# Nanobody mutations against a DUF1971 domain-containing protein

The target is a DUF1971 domain-containing protein from Sphingomonadales: MSDPAALPASAAPYRKIGPFDATTLPSGLRAEHRLKEDVWGKLELLEGSVDFVWDDGRTANRHRLTTGNIQWVTPTTPHHLEVSAPFRLTIEFWK

The starting nanobody, numbered sequentially rather than by an antibody scheme: DVQLQASGGGSVQAGGSLRLSCVASQNISSIFFMGWYRQVPGSQRERVALILNGRIYYAGSVEGRFTISRDNAKNSIYLQMNNLKPEDSAVYYCRALYDKPYWGQGTQVTVSS

Co-folded model of the target and the binder:
Amino acid sequence: MSDPAALPASAAPYRKIGPFDATTLPSGLRAEHRLKEDVWGKLELLEGSVDFVWDDGRTANRHRLTTGNIQWVTPTTPHHLEVSAPFRLTIEFWK
Amino acid sequence: DVQLQASGGGSVQAGGSLRLSCVASQNISSIFFMGWYRQVPGSQRERVALILNGRIYYAGSVEGRFTISRDNAKNSIYLQMNNLKPEDSAVYYCRALYDKPYWGQGTQVTVSS
């Protein structure tokens, strides 16, 4: 069993993208993808809702995000977003 | 800002036990990441035990001896440390990830041979 990467003690945000809505969300985020090694993601739901889905085979892998929710994303962990309602969200990257 | 208050450190003989507590000033029931790190002077803080996205992970050096747990009603996590060794002597810090990472103040653990 491999240890997950822990967020480095000195980790800081280095890039932020968005806000996105259903028309501007990059299509790659709706398909399975993963962050680079040593990069953590911070997804923040500003309005509305999306579903965040872990694609790493875990049970209970789907999380409905609503206004004000934050979903952190670990390095190299496959995931995708599913859209079924209006939303606005931002994504911030930390290393 | 979130505040984390760690307590429960102290001095104990090798083979003994201690229980650390960390109280958060905000709700922990849906927190993505919370856990314990430790630091010996002159070294970087190292991970000890972690609750990450609902799963628990331990550093290899403490597995089988330390148990992390949480009490959502008290906004607290705990570290039960059994069969303590001199190598476990360090300042222990709790850490939590909300809108950004936060550190608690440390609590000293000293294990005498």

All structures and binding effects here are computed predictions, not experimental findings.

## L97W

Is L97W a good or bad idea for predicted binding?

A bad one: predicted binding drops. The binder's L97, in CDR3, nestles against the target's L7, W40 and W72. With tryptophan, the nanobody cannot be placed reliably, perhaps because the large ring does not fit a space that suits leucine.

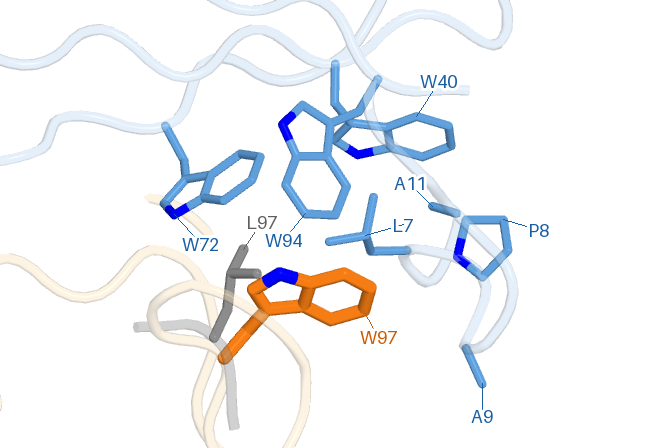
L97W with target residues including L7, W40 and W72, showing the old side chain in gray, the new in orange and the target's in blue. These views use one predicted model apiece and draw its polar contacts as dashes; the text counts only contacts that most of the models share.

## Y58L

After Y58L, does predicted binding go down?

Yes, it goes down. Y58, in CDR2, has no consistent contact with the target, yet leucine here leaves the binding arrangement uncertain. The contacts do not explain this, though the tyrosine may support the nanobody's own structure.

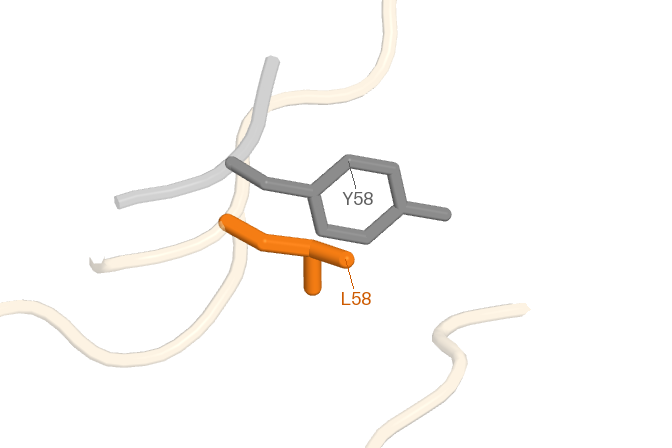
Y58L, with no target residue close enough to draw.

## L52N

In what direction, if any, does L52N move predicted binding?

Upward, so this variant becomes the running best. In CDR2, L52 rests against the target's P4 and T74, whereas the polar asparagine only grazes P4. The binder also loses R95's hydrogen bond to the target's P8 backbone and W103's contact with the target's A9. These losses do not account for a gain, but suggest that a hydrophobic side chain is unnecessary here.

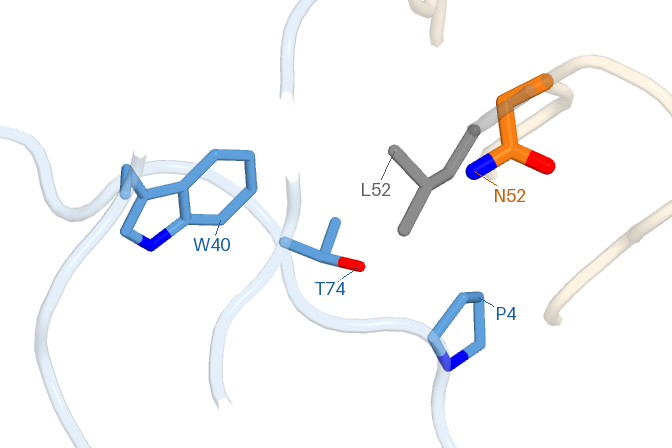
L52N with the target's P4, W40 and T74.

## I56T

Does I56T strengthen predicted binding?

No, it stays about the same, and I56 is kept. Neither isoleucine nor threonine at this CDR2 position consistently reaches the target, which may be why the added polarity matters little.

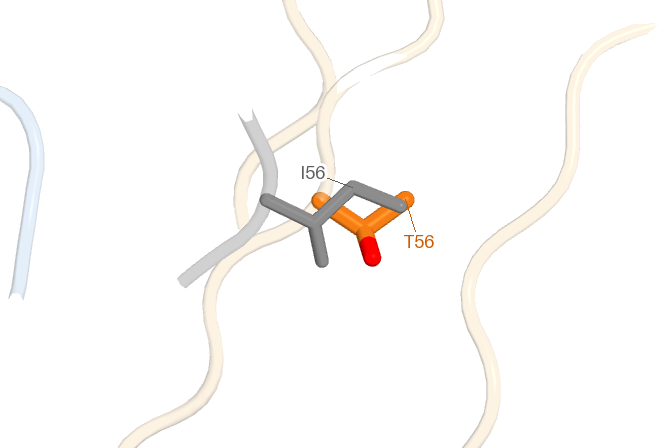
I56T, with no target residue within drawing range.

## L97I

Does L97I weaken predicted binding?

Yes, it does. Both side chains lie against the target's L7 and W72, so the contact partners offer no explanation. Isoleucine has the same size as leucine but branches next to the backbone, suggesting that this CDR3 site is sensitive to shape.

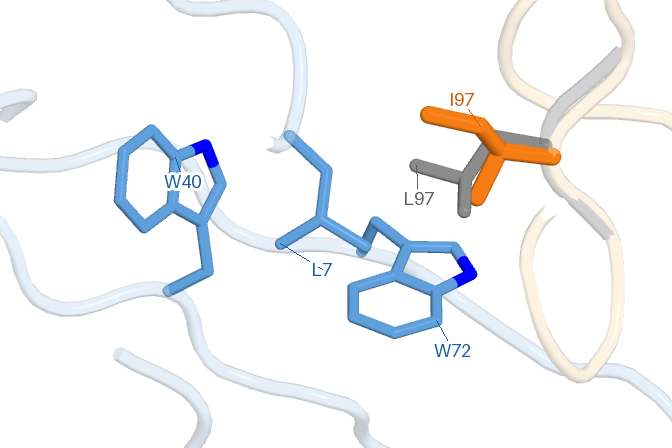
L97I with the target's L7, W40 and W72.

## F32M

Is F32M predicted to hold the target more firmly than the running best does?

No, less firmly. In CDR1, F32 sits against the target's W54, W72 and T74. Methionine maintains none of these contacts, although the binder's Y57 gains one with the target's A5. A flat aromatic ring probably suits this tryptophan-rich patch better than a flexible chain.

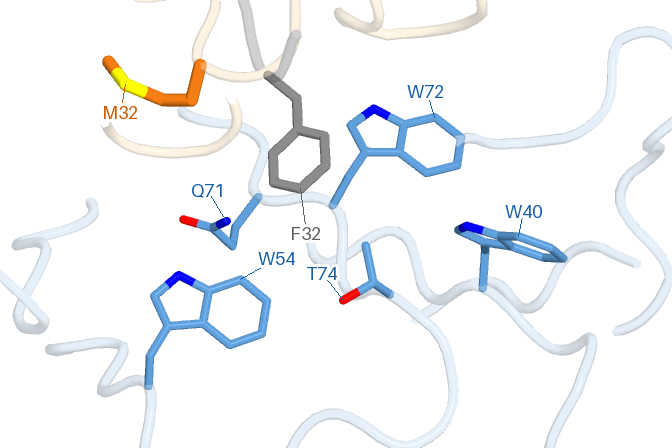
F32M with target residues including W54, W72 and T74.

## K100Y

Is K100Y a good or bad idea for predicted binding?

Neither, really: predicted binding holds steady, and K100 stays. This CDR3 lysine only brushes the target's W72 and W94, while tyrosine settles against W94. The fuller contact brings no clear benefit, but the positive charge appears dispensable.

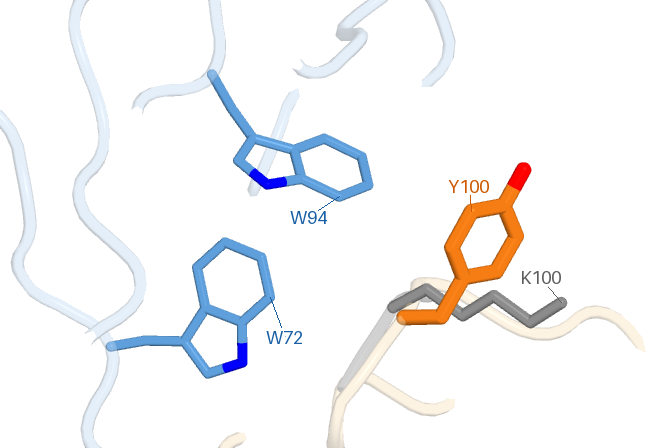
K100Y with the target's W72 and W94.

## D99E

After D99E, does predicted binding fall?

Yes, it falls. In CDR3, D99 uses its backbone to hydrogen-bond with the target's K42, and glutamate keeps both that bond and the negative charge. The contacts leave the drop unexplained, though the longer side chain may suit the loop less well.

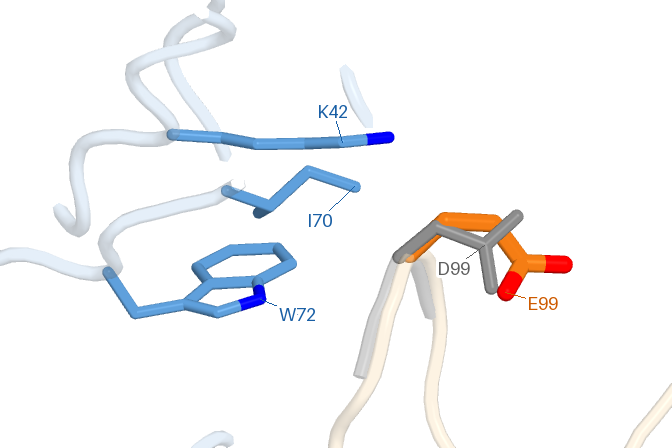
D99E with the target's K42, I70 and W72.

## F32D

Which way, if any, does F32D move predicted binding?

Sharply downward. The CDR1 ring that meets the target's W54, W72 and T74 gives way to a small, charged group, and no dependable complex emerges. Aspartate probably both leaves a gap and is costly to shield from water, consistent with its faring worse than methionine.

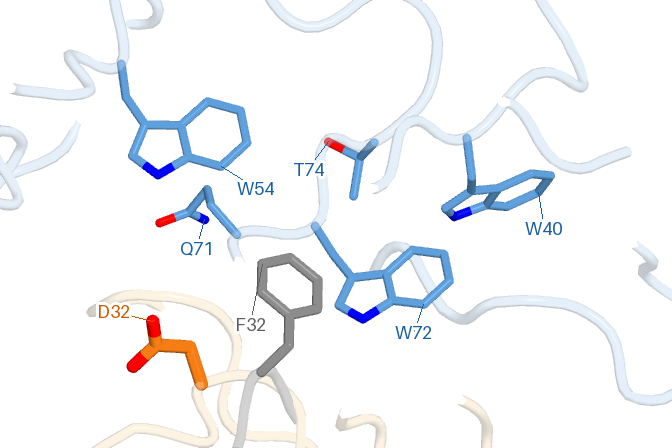
F32D with target residues including W54, W72 and T74.

## L50Q

Does L50Q strengthen predicted binding?

Yes, it does, and it joins L52N in the running best. In CDR2, L50 makes only glancing contact with the target's P4 and A6. Glutamine lies against A6 and hydrogen-bonds to the backbone of the target's A5, while the binder's framework residue R47 gains a bond to the P4 backbone. The target's N-terminal loop has backbone groups available for pairing, which likely favors an amide over leucine.

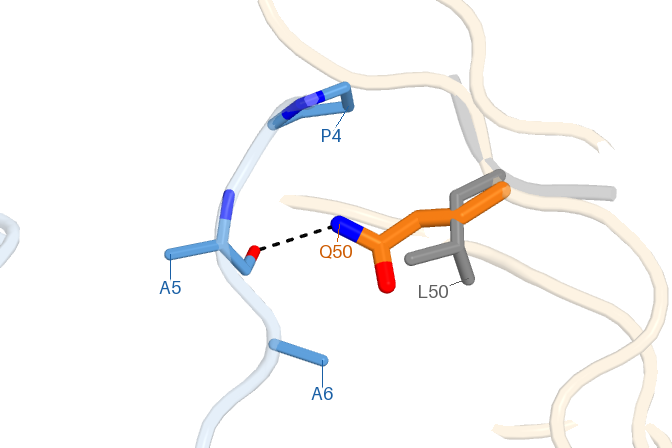
L50Q with the target's P4, A5 and A6.

## R95I

Does R95I weaken predicted binding?

Yes, greatly. R95, in CDR3, hydrogen-bonds to the backbone of the target's L7. Isoleucine's short, nonpolar side chain cannot do this, and the nanobody's placement becomes uncertain. The arginine probably helps anchor the target's N-terminal loop.

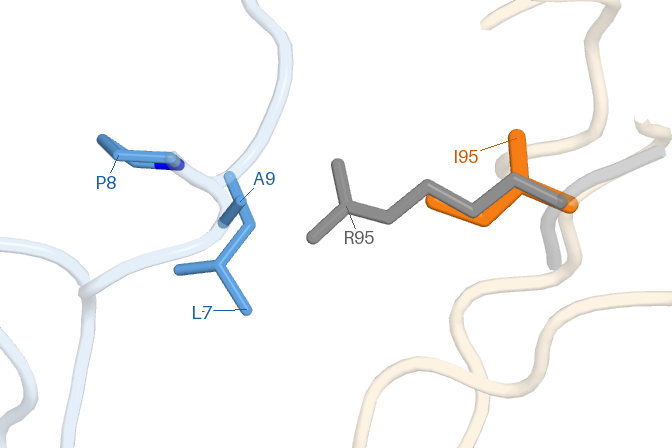
R95I, laid onto the earlier design's pose, with the target's L7, P8 and A9.

## K100V

Is the target predicted to be bound more firmly with K100V than by the running best?

No, far less firmly. Although K100 only skims the target's W72 and W94, valine leaves no trustworthy binding arrangement. Since tyrosine is tolerated, lost charge is an unlikely cause. Valine may be too short, or its branching beside the backbone may distort CDR3.

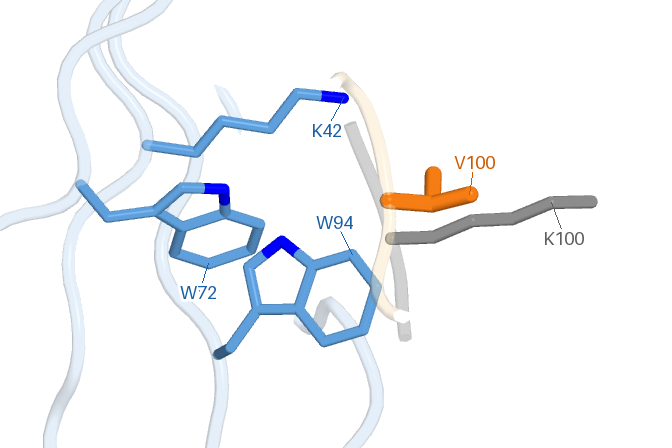
K100V with the target's K42, W72 and W94.

## D99Y

Is D99Y a good or bad idea for predicted binding?

A very bad one: predicted binding drops steeply. D99 makes its backbone hydrogen bond to the target's K42, but with tyrosine the complex cannot be modelled reliably. Together with D99E, this suggests that CDR3 needs a short side chain here, perhaps also an acidic one.

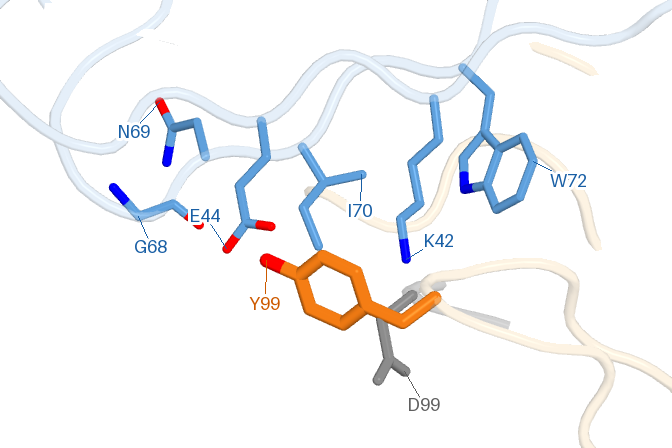
D99Y, laid onto the earlier design's pose, with target residues including K42, E44, I70 and W72.

## L97V

After L97V, does predicted binding go down?

Yes, a long way. Valine still meets the target's L7 and W72, as leucine does, but the binder's Y57 loses contact with the target's D3. The smaller side chain probably fills the site poorly. With tryptophan and isoleucine also faring worse, leucine's particular size and shape seem to matter.

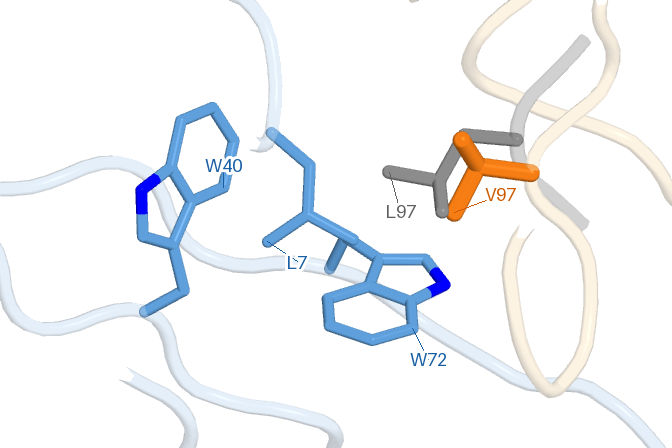
L97V with the target's L7, W40 and W72.

## I31F

In what direction, if any, does I31F shift predicted binding?

Upward, and it is added to L52N and L50Q in the running best. Neither side chain at this CDR1 position makes lasting contact with the target, so the interface gives no direct explanation. Phenylalanine might steady the loop that presents the binder's F32 and F33.

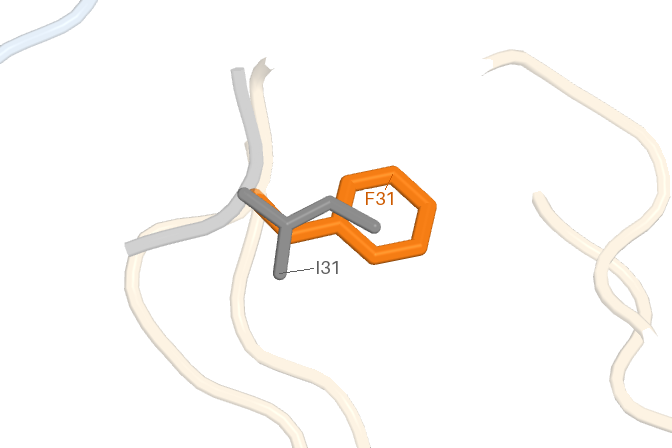
I31F, with no target residue near enough to show.

## Y98L

Does Y98L strengthen predicted binding?

No, it weakens it, so Y98 stays. This CDR3 tyrosine leans on the target's I70, and its backbone hydrogen-bonds to the target's W72. Leucine preserves the bond but loses the I70 contact, suggesting that the ring's reach adds something of its own.

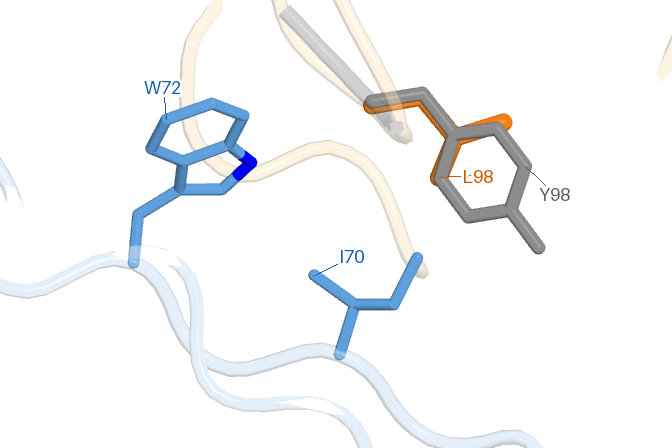
Y98L with the target's I70 and W72.

## The resulting design

The overall best carries I31F, L50Q and L52N. It is predicted to bind far better than the starting nanobody, and its interface is modelled with confidence.

Its sequence: DVQLQASGGGSVQAGGSLRLSCVASQNISSFFFMGWYRQVPGSQRERVAQINNGRIYYAGSVEGRFTISRDNAKNSIYLQMNNLKPEDSAVYYCRALYDKPYWGQGTQVTVSS

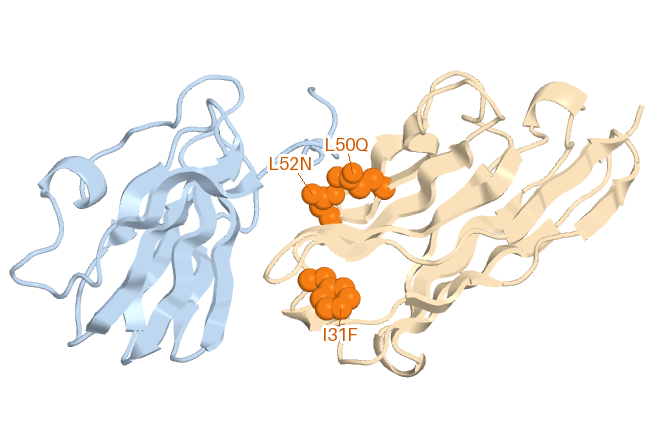
The whole final complex, with the target in pale blue, the binder in pale orange and the side chains that differ from the start as orange spheres.

## What this target wants from a binder

On the target's tryptophan-rich strands, the predictions favor closely fitting hydrophobic side chains. The binder's F32 supplies a ring against W40, W72 and nearby T74 in the final model, L97 meets W72 and the loop residue L7, and Y98 reaches I70. The backbones of binder residues 98 and 99 hydrogen-bond to the target's W72 and K42, with aspartate preferred at 99. Beside the target's W94, lysine or tyrosine serves at binder position 100.

Along the target's N-terminal loop, the predictions favor polar side chains that bond to its backbone: the binder's Q50 to A5, and R95 to L7 and, in the final model, P8. The binder's R47 and R55 make similar bonds, and its F33, Y57 and P101 add nonpolar contacts, but these positions are untested. Asparagine is favored over leucine at binder position 52, and phenylalanine over isoleucine at 31, for reasons the contacts do not reveal.

The predictions argue against removing the binder's rings at 32, 58 or 98, resizing or reshaping L97, enlarging D99, or placing short, branched hydrophobic residues at 95 or 100. They also caution against judging by contacts alone: a mutation can keep the same partners, or lie away from the target, and still change predicted binding.